The starting design is a 71-residue minibinder with three helices, and it lays the first two across its target, an RrF2 family transcriptional regulator from Lichenihabitans (possibly a single domain of that protein). Everything said here about structure and binding comes from computed predictions, not measurements.

Target sequence: MLSRRTLFAIAAVLDTARLARSKPLPAKSLAARHDVAPRQFESLLQILVRADILKSLRGPHGGYELARERRRISLGDIARAIDTAKADPKIDSAPPSRLLGDVIKPTIADATAAFLDRLDQTTIEDLCRRADALGIDADETTMADFHI

Starting design: SNFFLDVFAAAIEQNPDGKDRALLRRILRQLERTWEALQREKKSGVNKKEIERQIKRAEELIKRAEEILAQ

On the binder's first helix, Phe4, Val7, Phe8, Ala10 and Ala11 cover a stretch of the target that includes Pro106, Ala109, Thr112 and Leu116. The second helix offers Arg26, Arg29, Gln30 and Arg33 to the target's Asp110, Asp117 and Asp120, and its far end reaches the target's Arg50 and Asp52. Every edit is made to the binder, and each design is compared with the template, the best design so far.

What does Gln30→Asp do to the starting design? The glutamine hydrogen-bonds to the target's Arg80, Asp117 and Asp120 and lies against Ala113 and Leu116.

Predicted affinity falls sharply, and no reliable binding pose emerges. Aspartate is shorter, cannot donate hydrogen bonds, and brings a negative charge toward the target's aspartates, any of which could matter.

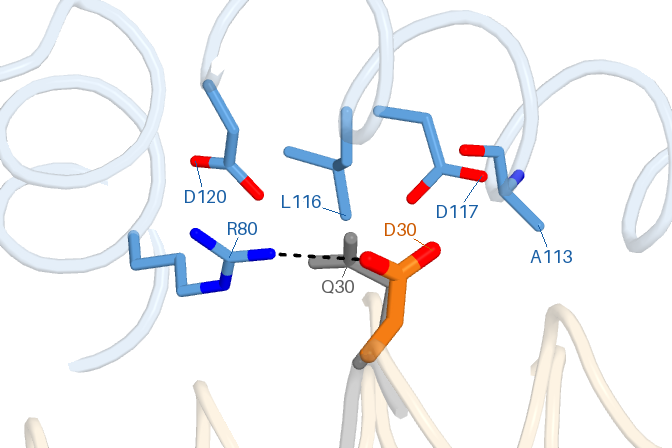
Gln30→Asp near the target's Arg80, Asp117 and Asp120, with the old side chain in gray, the new one in orange and target residues in blue. Dashes in these pictures mark polar contacts in a single prediction; the text counts only contacts that most of the models share.

How does Gln30→Asn fare, keeping the neutral amide that bonds to the target's Arg80, Asp117 and Asp120?

Predicted affinity is again far lower, with the pose uncertain. Charge alone therefore cannot account for both results. Asparagine and aspartate are each one carbon shorter than glutamine, which suggests that the site needs reach.

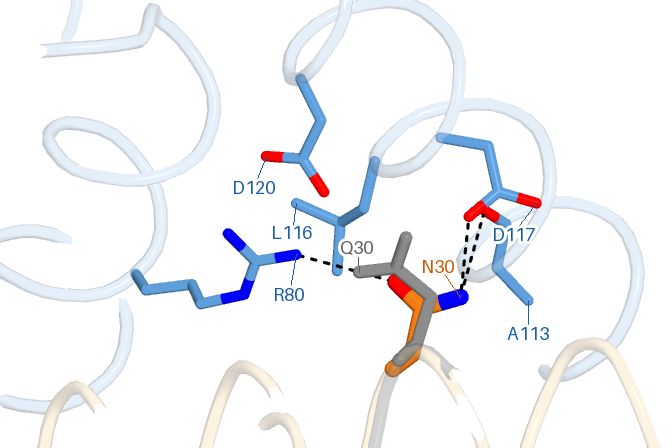
Gln30→Asn beside the target's Arg80, Ala113, Leu116, Asp117 and Asp120.

What follows from Phe3→Ile, where the ring only grazes the target's Asp83, Ile108 and Thr112?

The edit is computed to be unfavorable. Isoleucine retains just a faint contact with Asp83. Elsewhere, the binder's Val7 leaves Thr112 and its Arg26 loses the salt bridge to Asp117, so the ring may help seat the binder despite its light touch.

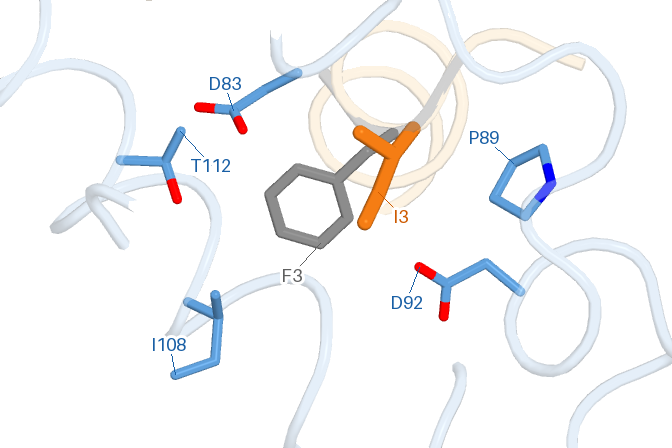
Phe3→Ile with the target's Asp83, Ile108 and Thr112.

What happens with Phe8→Val and Arg26→Phe together? Phe8 covers the target's Ala109, Thr112, Ala113 and Leu116, while Arg26 forms salt bridges with Asp110 and Asp117 and rests on Ala113 and Ala114.

The predicted loss is large, and the binder cannot be placed with confidence. Valine probably leaves nonpolar surface uncovered, and phenylalanine cannot pair with an acid, but the two effects cannot be separated.

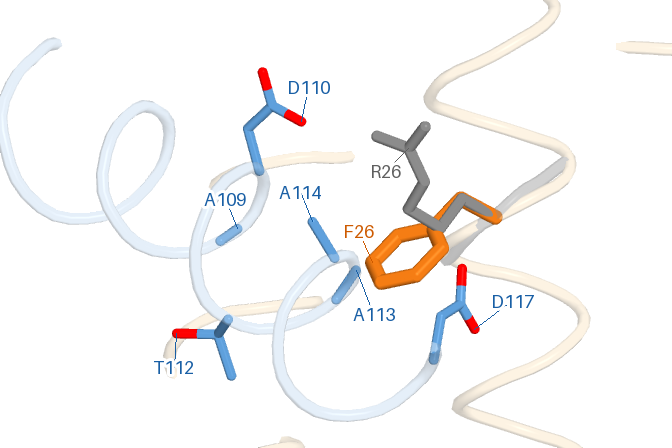
Arg26→Phe, laid onto the earlier pose, near the target's Asp110, Ala113 and Asp117.

How do Asp6→Asn and Ala10→Leu compare with the template? Asp6 brushes the target's Lys105, and Ala10 sits against Lys105 and Pro106.

Predicted affinity is much lower, with no dependable pose. Leucine may be too bulky for alanine's spot, and asparagine removes a negative charge near the lysine. Either could be responsible.

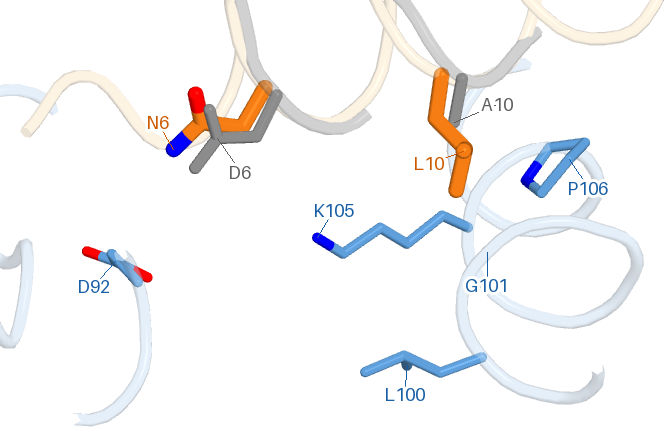
Ala10→Leu and Asp6→Asn, laid onto the earlier pose, near the target's Lys105 and Pro106.

What is the effect of Phe4→Asp, given that the ring nestles among the target's Ala79, Arg80, Asp83, Thr112 and Leu116?

It is computed to be strongly unfavorable, and the pose becomes uncertain. Although Arg80 could offer a charge partner, the site probably depends on a large nonpolar surface. Aspartate removes that surface and puts an acid close to Asp83.

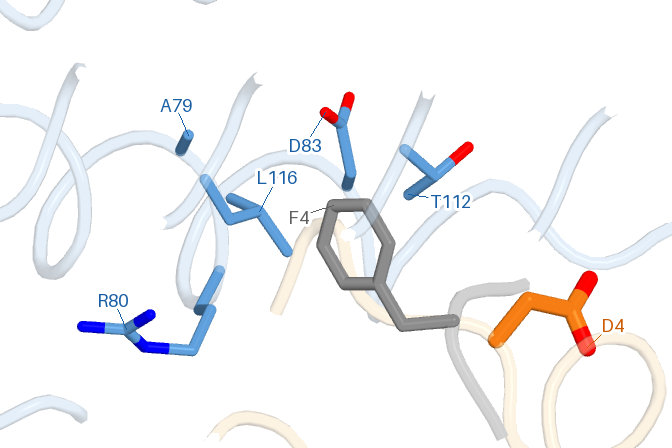
Phe4→Asp, laid onto the earlier pose, among the target's Ala79, Arg80, Asp83, Thr112 and Leu116.

Where do Gln14→Tyr and Glu41→Asp lead? Gln14 hydrogen-bonds to the target's Asp102 and touches Pro106, and Glu41 leans on the target's Arg50.

Predicted affinity falls, and the model settles on no trustworthy pose. Tyrosine may be unable to reproduce the amide's bond, or the shorter acid may fit less well. The pairing leaves this open.

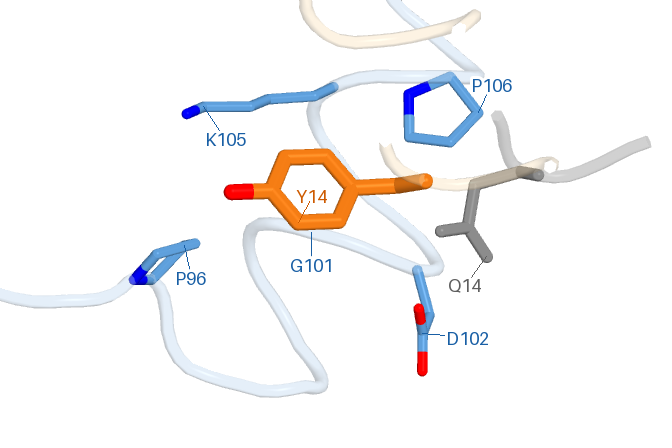
Gln14→Tyr near the target's Asp102, Lys105 and Pro106.

What about Glu52→Lys, on the binder's third helix, where the glutamate makes no lasting contact with the target?

Predicted affinity rises, and this design becomes the template. The lysine makes no lasting contact either, and the binder's Glu41 eases away from Arg50. The contacts do not explain the gain, though a shift in the binder's overall charge might contribute.

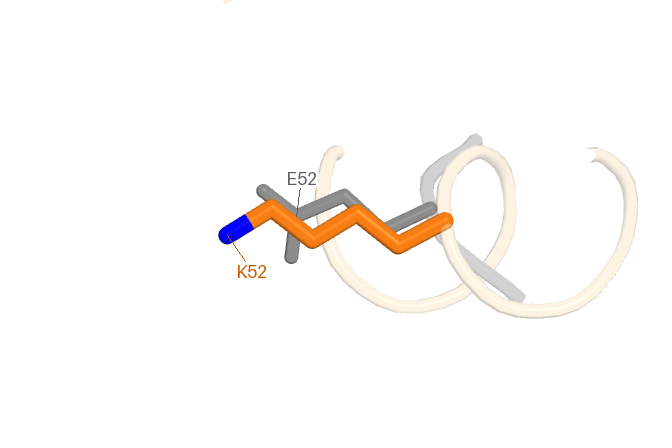
Glu52→Lys, with no target residue close enough to be drawn.

With Lys52 carried forward, what do Gln14→Met and Arg33→His do? Gln14 bonds to the target's Asp102, and Arg33 makes a salt bridge with Asp120 while lying along the like-charged Arg80.

The result is a large predicted loss. Methionine still touches Asp102 and Pro106 but makes no hydrogen bond, and histidine stays against Arg80 but loses Asp120. The binder's Arg40 also gives up its salt bridge to the target's Asp52 while gaining contact with Ala51. The lost polar links are a likely cause, though neither edit is tested alone.

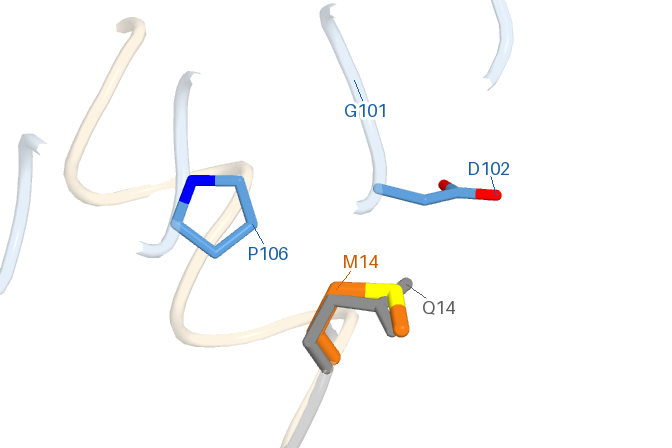
Gln14→Met beside the target's Gly101, Asp102 and Pro106.

What comes of Leu23→Ile with Gln30→Lys? Leu23 rests on the target's Asp110, and Gln30 links Arg80, Asp117 and Asp120.

Predicted affinity falls steeply, leaving no convincing pose. Lysine has length and could pair with the aspartates, but it cannot accept a hydrogen bond from Arg80 and may repel it. That would fit a need for both reach and an amide, although the isoleucine may share the blame.

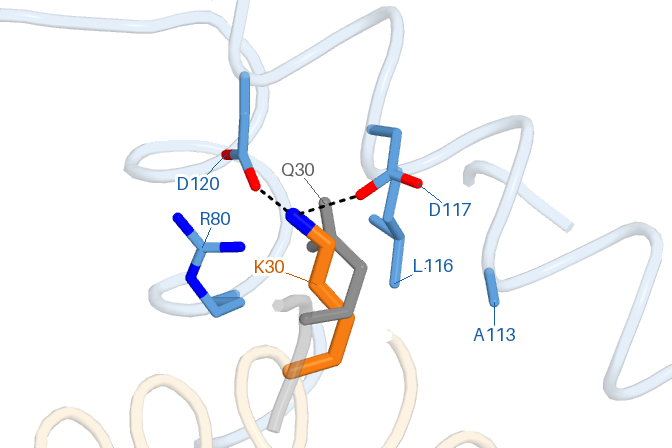
Gln30→Lys among the target's Arg80, Asp117 and Asp120.

How does the design respond to Thr34→Gln, where the threonine just reaches the target's Arg80?

Predicted affinity is far lower. The glutamine does lie against Arg80 and hydrogen-bond to Thr84, and the binder's Gln14 and Glu41 pick up Gly101 and Arg50. On the first helix, however, Val7 loses the target's Lys105, Phe8 loses Ala109 and Ala10 loses Pro106. The longer side chain seems to make its local contacts at the cost of shifting the whole binder.

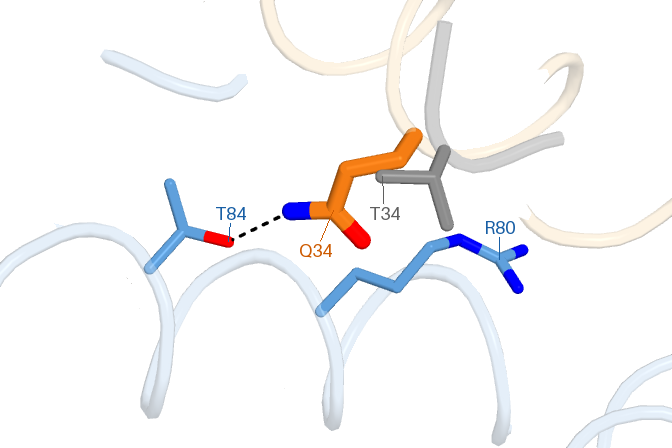
Thr34→Gln with the target's Arg80 and Thr84.

What results from Phe8→Tyr and Arg29→Gln? In this template Phe8 covers the target's Ala109, Thr112 and Ala113, and Arg29 forms a salt bridge with Asp117.

The pair is computed to be unfavorable. Tyrosine keeps the ring's contacts, and the binder's Ser1 gains a hydrogen bond to the target's Asp92, but Gln29 only skims Asp117. The missing salt bridge is a plausible reason, although the added hydroxyl could also carry a cost.

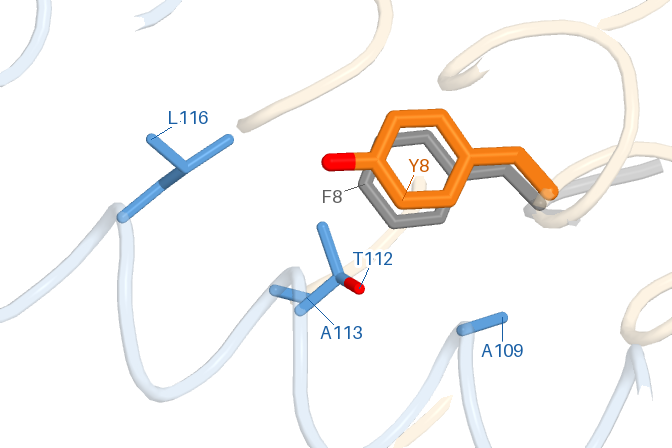
Phe8→Tyr against the target's Ala109, Thr112, Ala113 and Leu116.

What does Glu41→Val do, now that the glutamate has only a marginal contact with the target's Arg50?

It brings a predicted gain and joins Lys52 in the template. Valine settles against the target's Ala51. A compact nonpolar group probably suits that methyl side chain better than an acid that hardly engages the arginine.

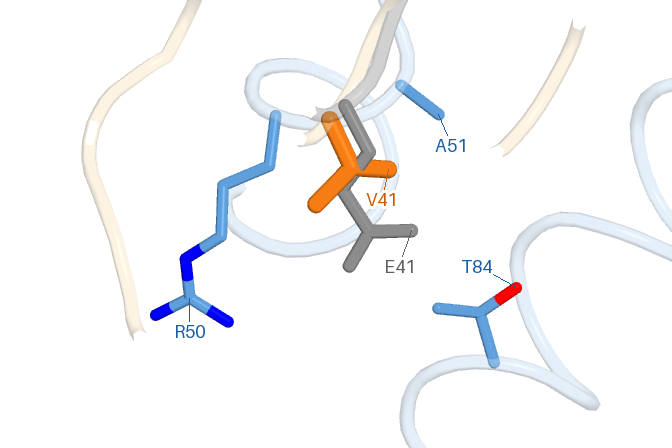
Glu41→Val near the target's Arg50, Ala51 and Thr84.

How does Gln54→Met turn out, at a third-helix position that lightly touches the target's Thr84?

Predicted affinity is much lower, and the pose is unresolved. So faint a contact does not readily explain this. The amide may serve a polar role, at the interface or within the binder, that methionine cannot fill.

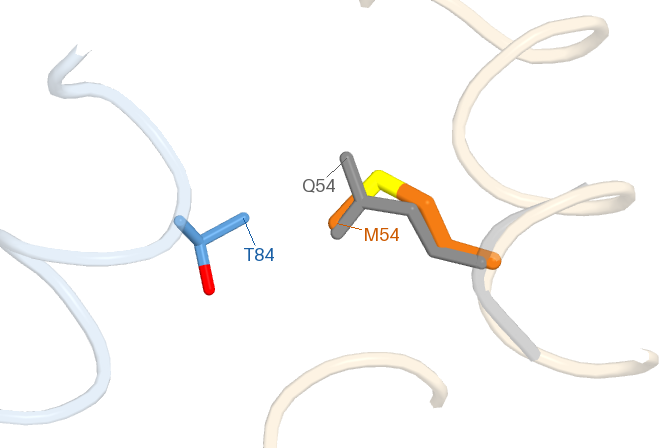
Gln54→Met, laid onto the earlier pose, beside the target's Thr84.

What is the outcome of Ser44→Asp, where the serine lies against the target's Arg50?

Predicted affinity falls. Aspartate touches Arg50 without forming a salt bridge, while the binder's Arg40 loses its bridge to the target's Asp52 and Val41 leaves Ala51. The new acid may disturb this end of the helix without gaining a charge pair in return.

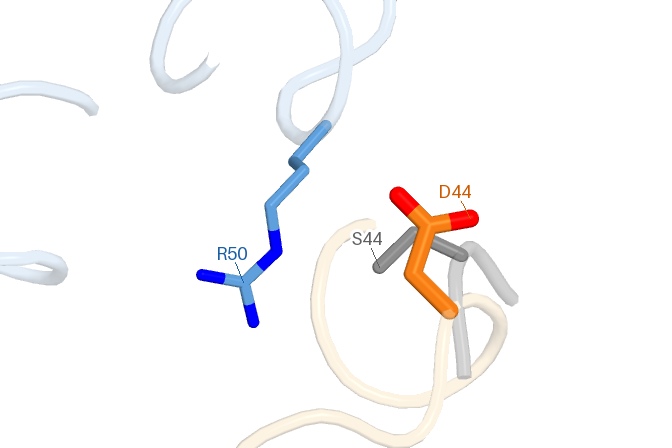
Ser44→Asp next to the target's Arg50.

What do Glu32→Arg and Ala37→Thr change? Glu32 has no stable contact with the target, and Ala37 only just meets its Arg80.

Predicted affinity is higher, and both edits enter the template. Arg32 stays clear of the target, while Thr37 fits against Arg80 and Ala81. The binder's Arg40 trades contact with Arg68 for Ala51, Val41 reaches Arg50, and Gln54 hydrogen-bonds to the backbone of Thr84. Threonine may fill a small gap, but the charge reversal could also help, so neither edit can claim the gain.

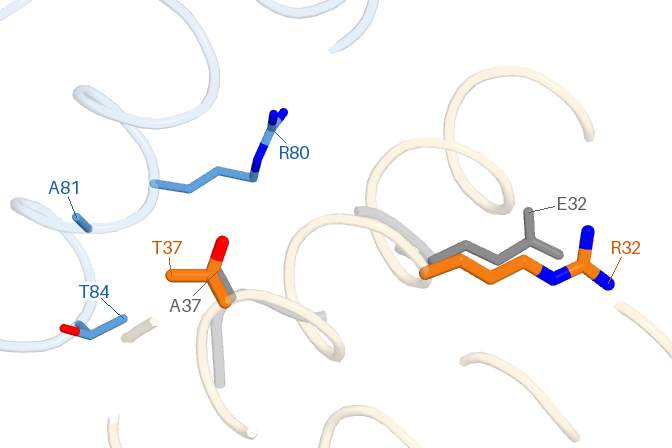
Ala37→Thr and Glu32→Arg, with the target's Arg80, Ala81 and Thr84.

What happens with Ala10→Trp and Ala11→Val? Ala10 touches the target's Lys105 and Pro106, and Ala11 also sits on Pro106.

The combination is computed to be highly unfavorable. Tryptophan hydrogen-bonds to Asp92 and contacts Lys105 and Ile108 but leaves Pro106, which Val11 still touches. The binder's Val7 and Phe8 gain Thr112 and Leu116, yet Phe4 loses its backbone hydrogen bond to Asp83 and Asp6 its salt bridge to Lys105. Added bulk probably displaces the first helix, as it may have with Leu10, though neither substitution at position 10 is isolated.

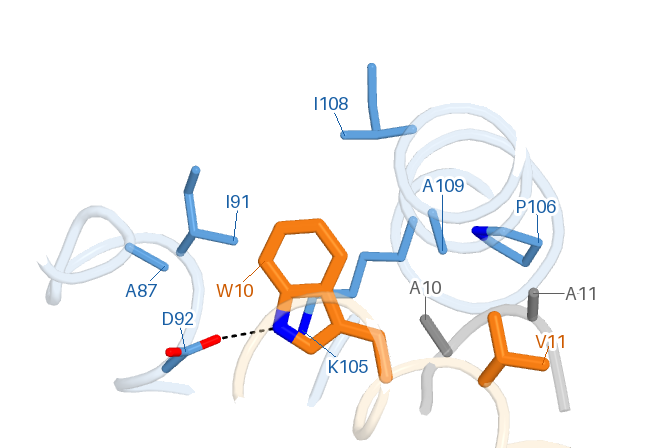
Ala10→Trp and Ala11→Val near the target's Asp92, Lys105, Pro106 and Ile108.

The best design overall carries Glu32→Arg, Ala37→Thr, Glu41→Val and Glu52→Lys. Its predicted affinity is far higher than that of the starting design, and its interface is modelled with confidence.

Final design: SNFFLDVFAAAIEQNPDGKDRALLRRILRQLRRTWETLQRVKKSGVNKKEIKRQIKRAEELIKRAEEILAQ

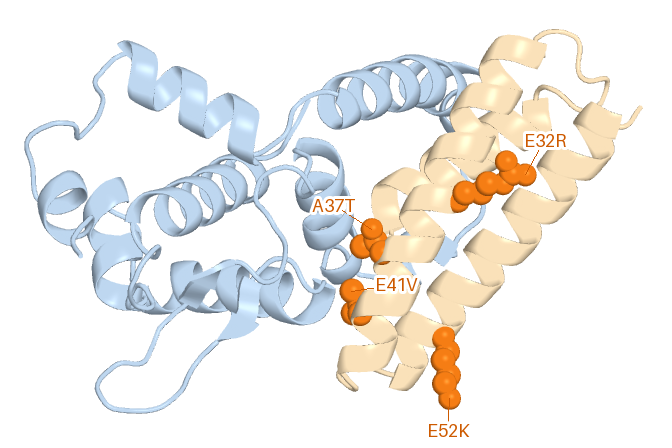
The final complex, with the target in pale blue, the binder in pale orange and the side chains that differ from the start as orange spheres.

Against this target, the predictions favor a large nonpolar ring at binder position 4, over the target's Thr112 and Leu116, and glutamine at 30, long enough to link the target's Arg80, Asp117 and Asp120. They also support phenylalanine at 3, a compact hydrophobic residue at 41 beside the target's Ala51, and glutamine at 54 near its Thr84.

On the weaker evidence of paired edits, they favor phenylalanine at binder position 8, alanines at 10 and 11, glutamine at 14 for the target's Asp102, arginines at 26, 29 and 33 facing its aspartates, and threonine at 37. Replacing glutamate with a basic residue is favored at binder position 52, and perhaps 32, for reasons the contacts do not reveal.

The predictions argue against acids at binder positions 4, 30 and 44, a shorter side chain at 30, and extra bulk at 34 or, probably, 10 and 11. A new contact tends not to raise predicted affinity when it costs the helices their existing fit.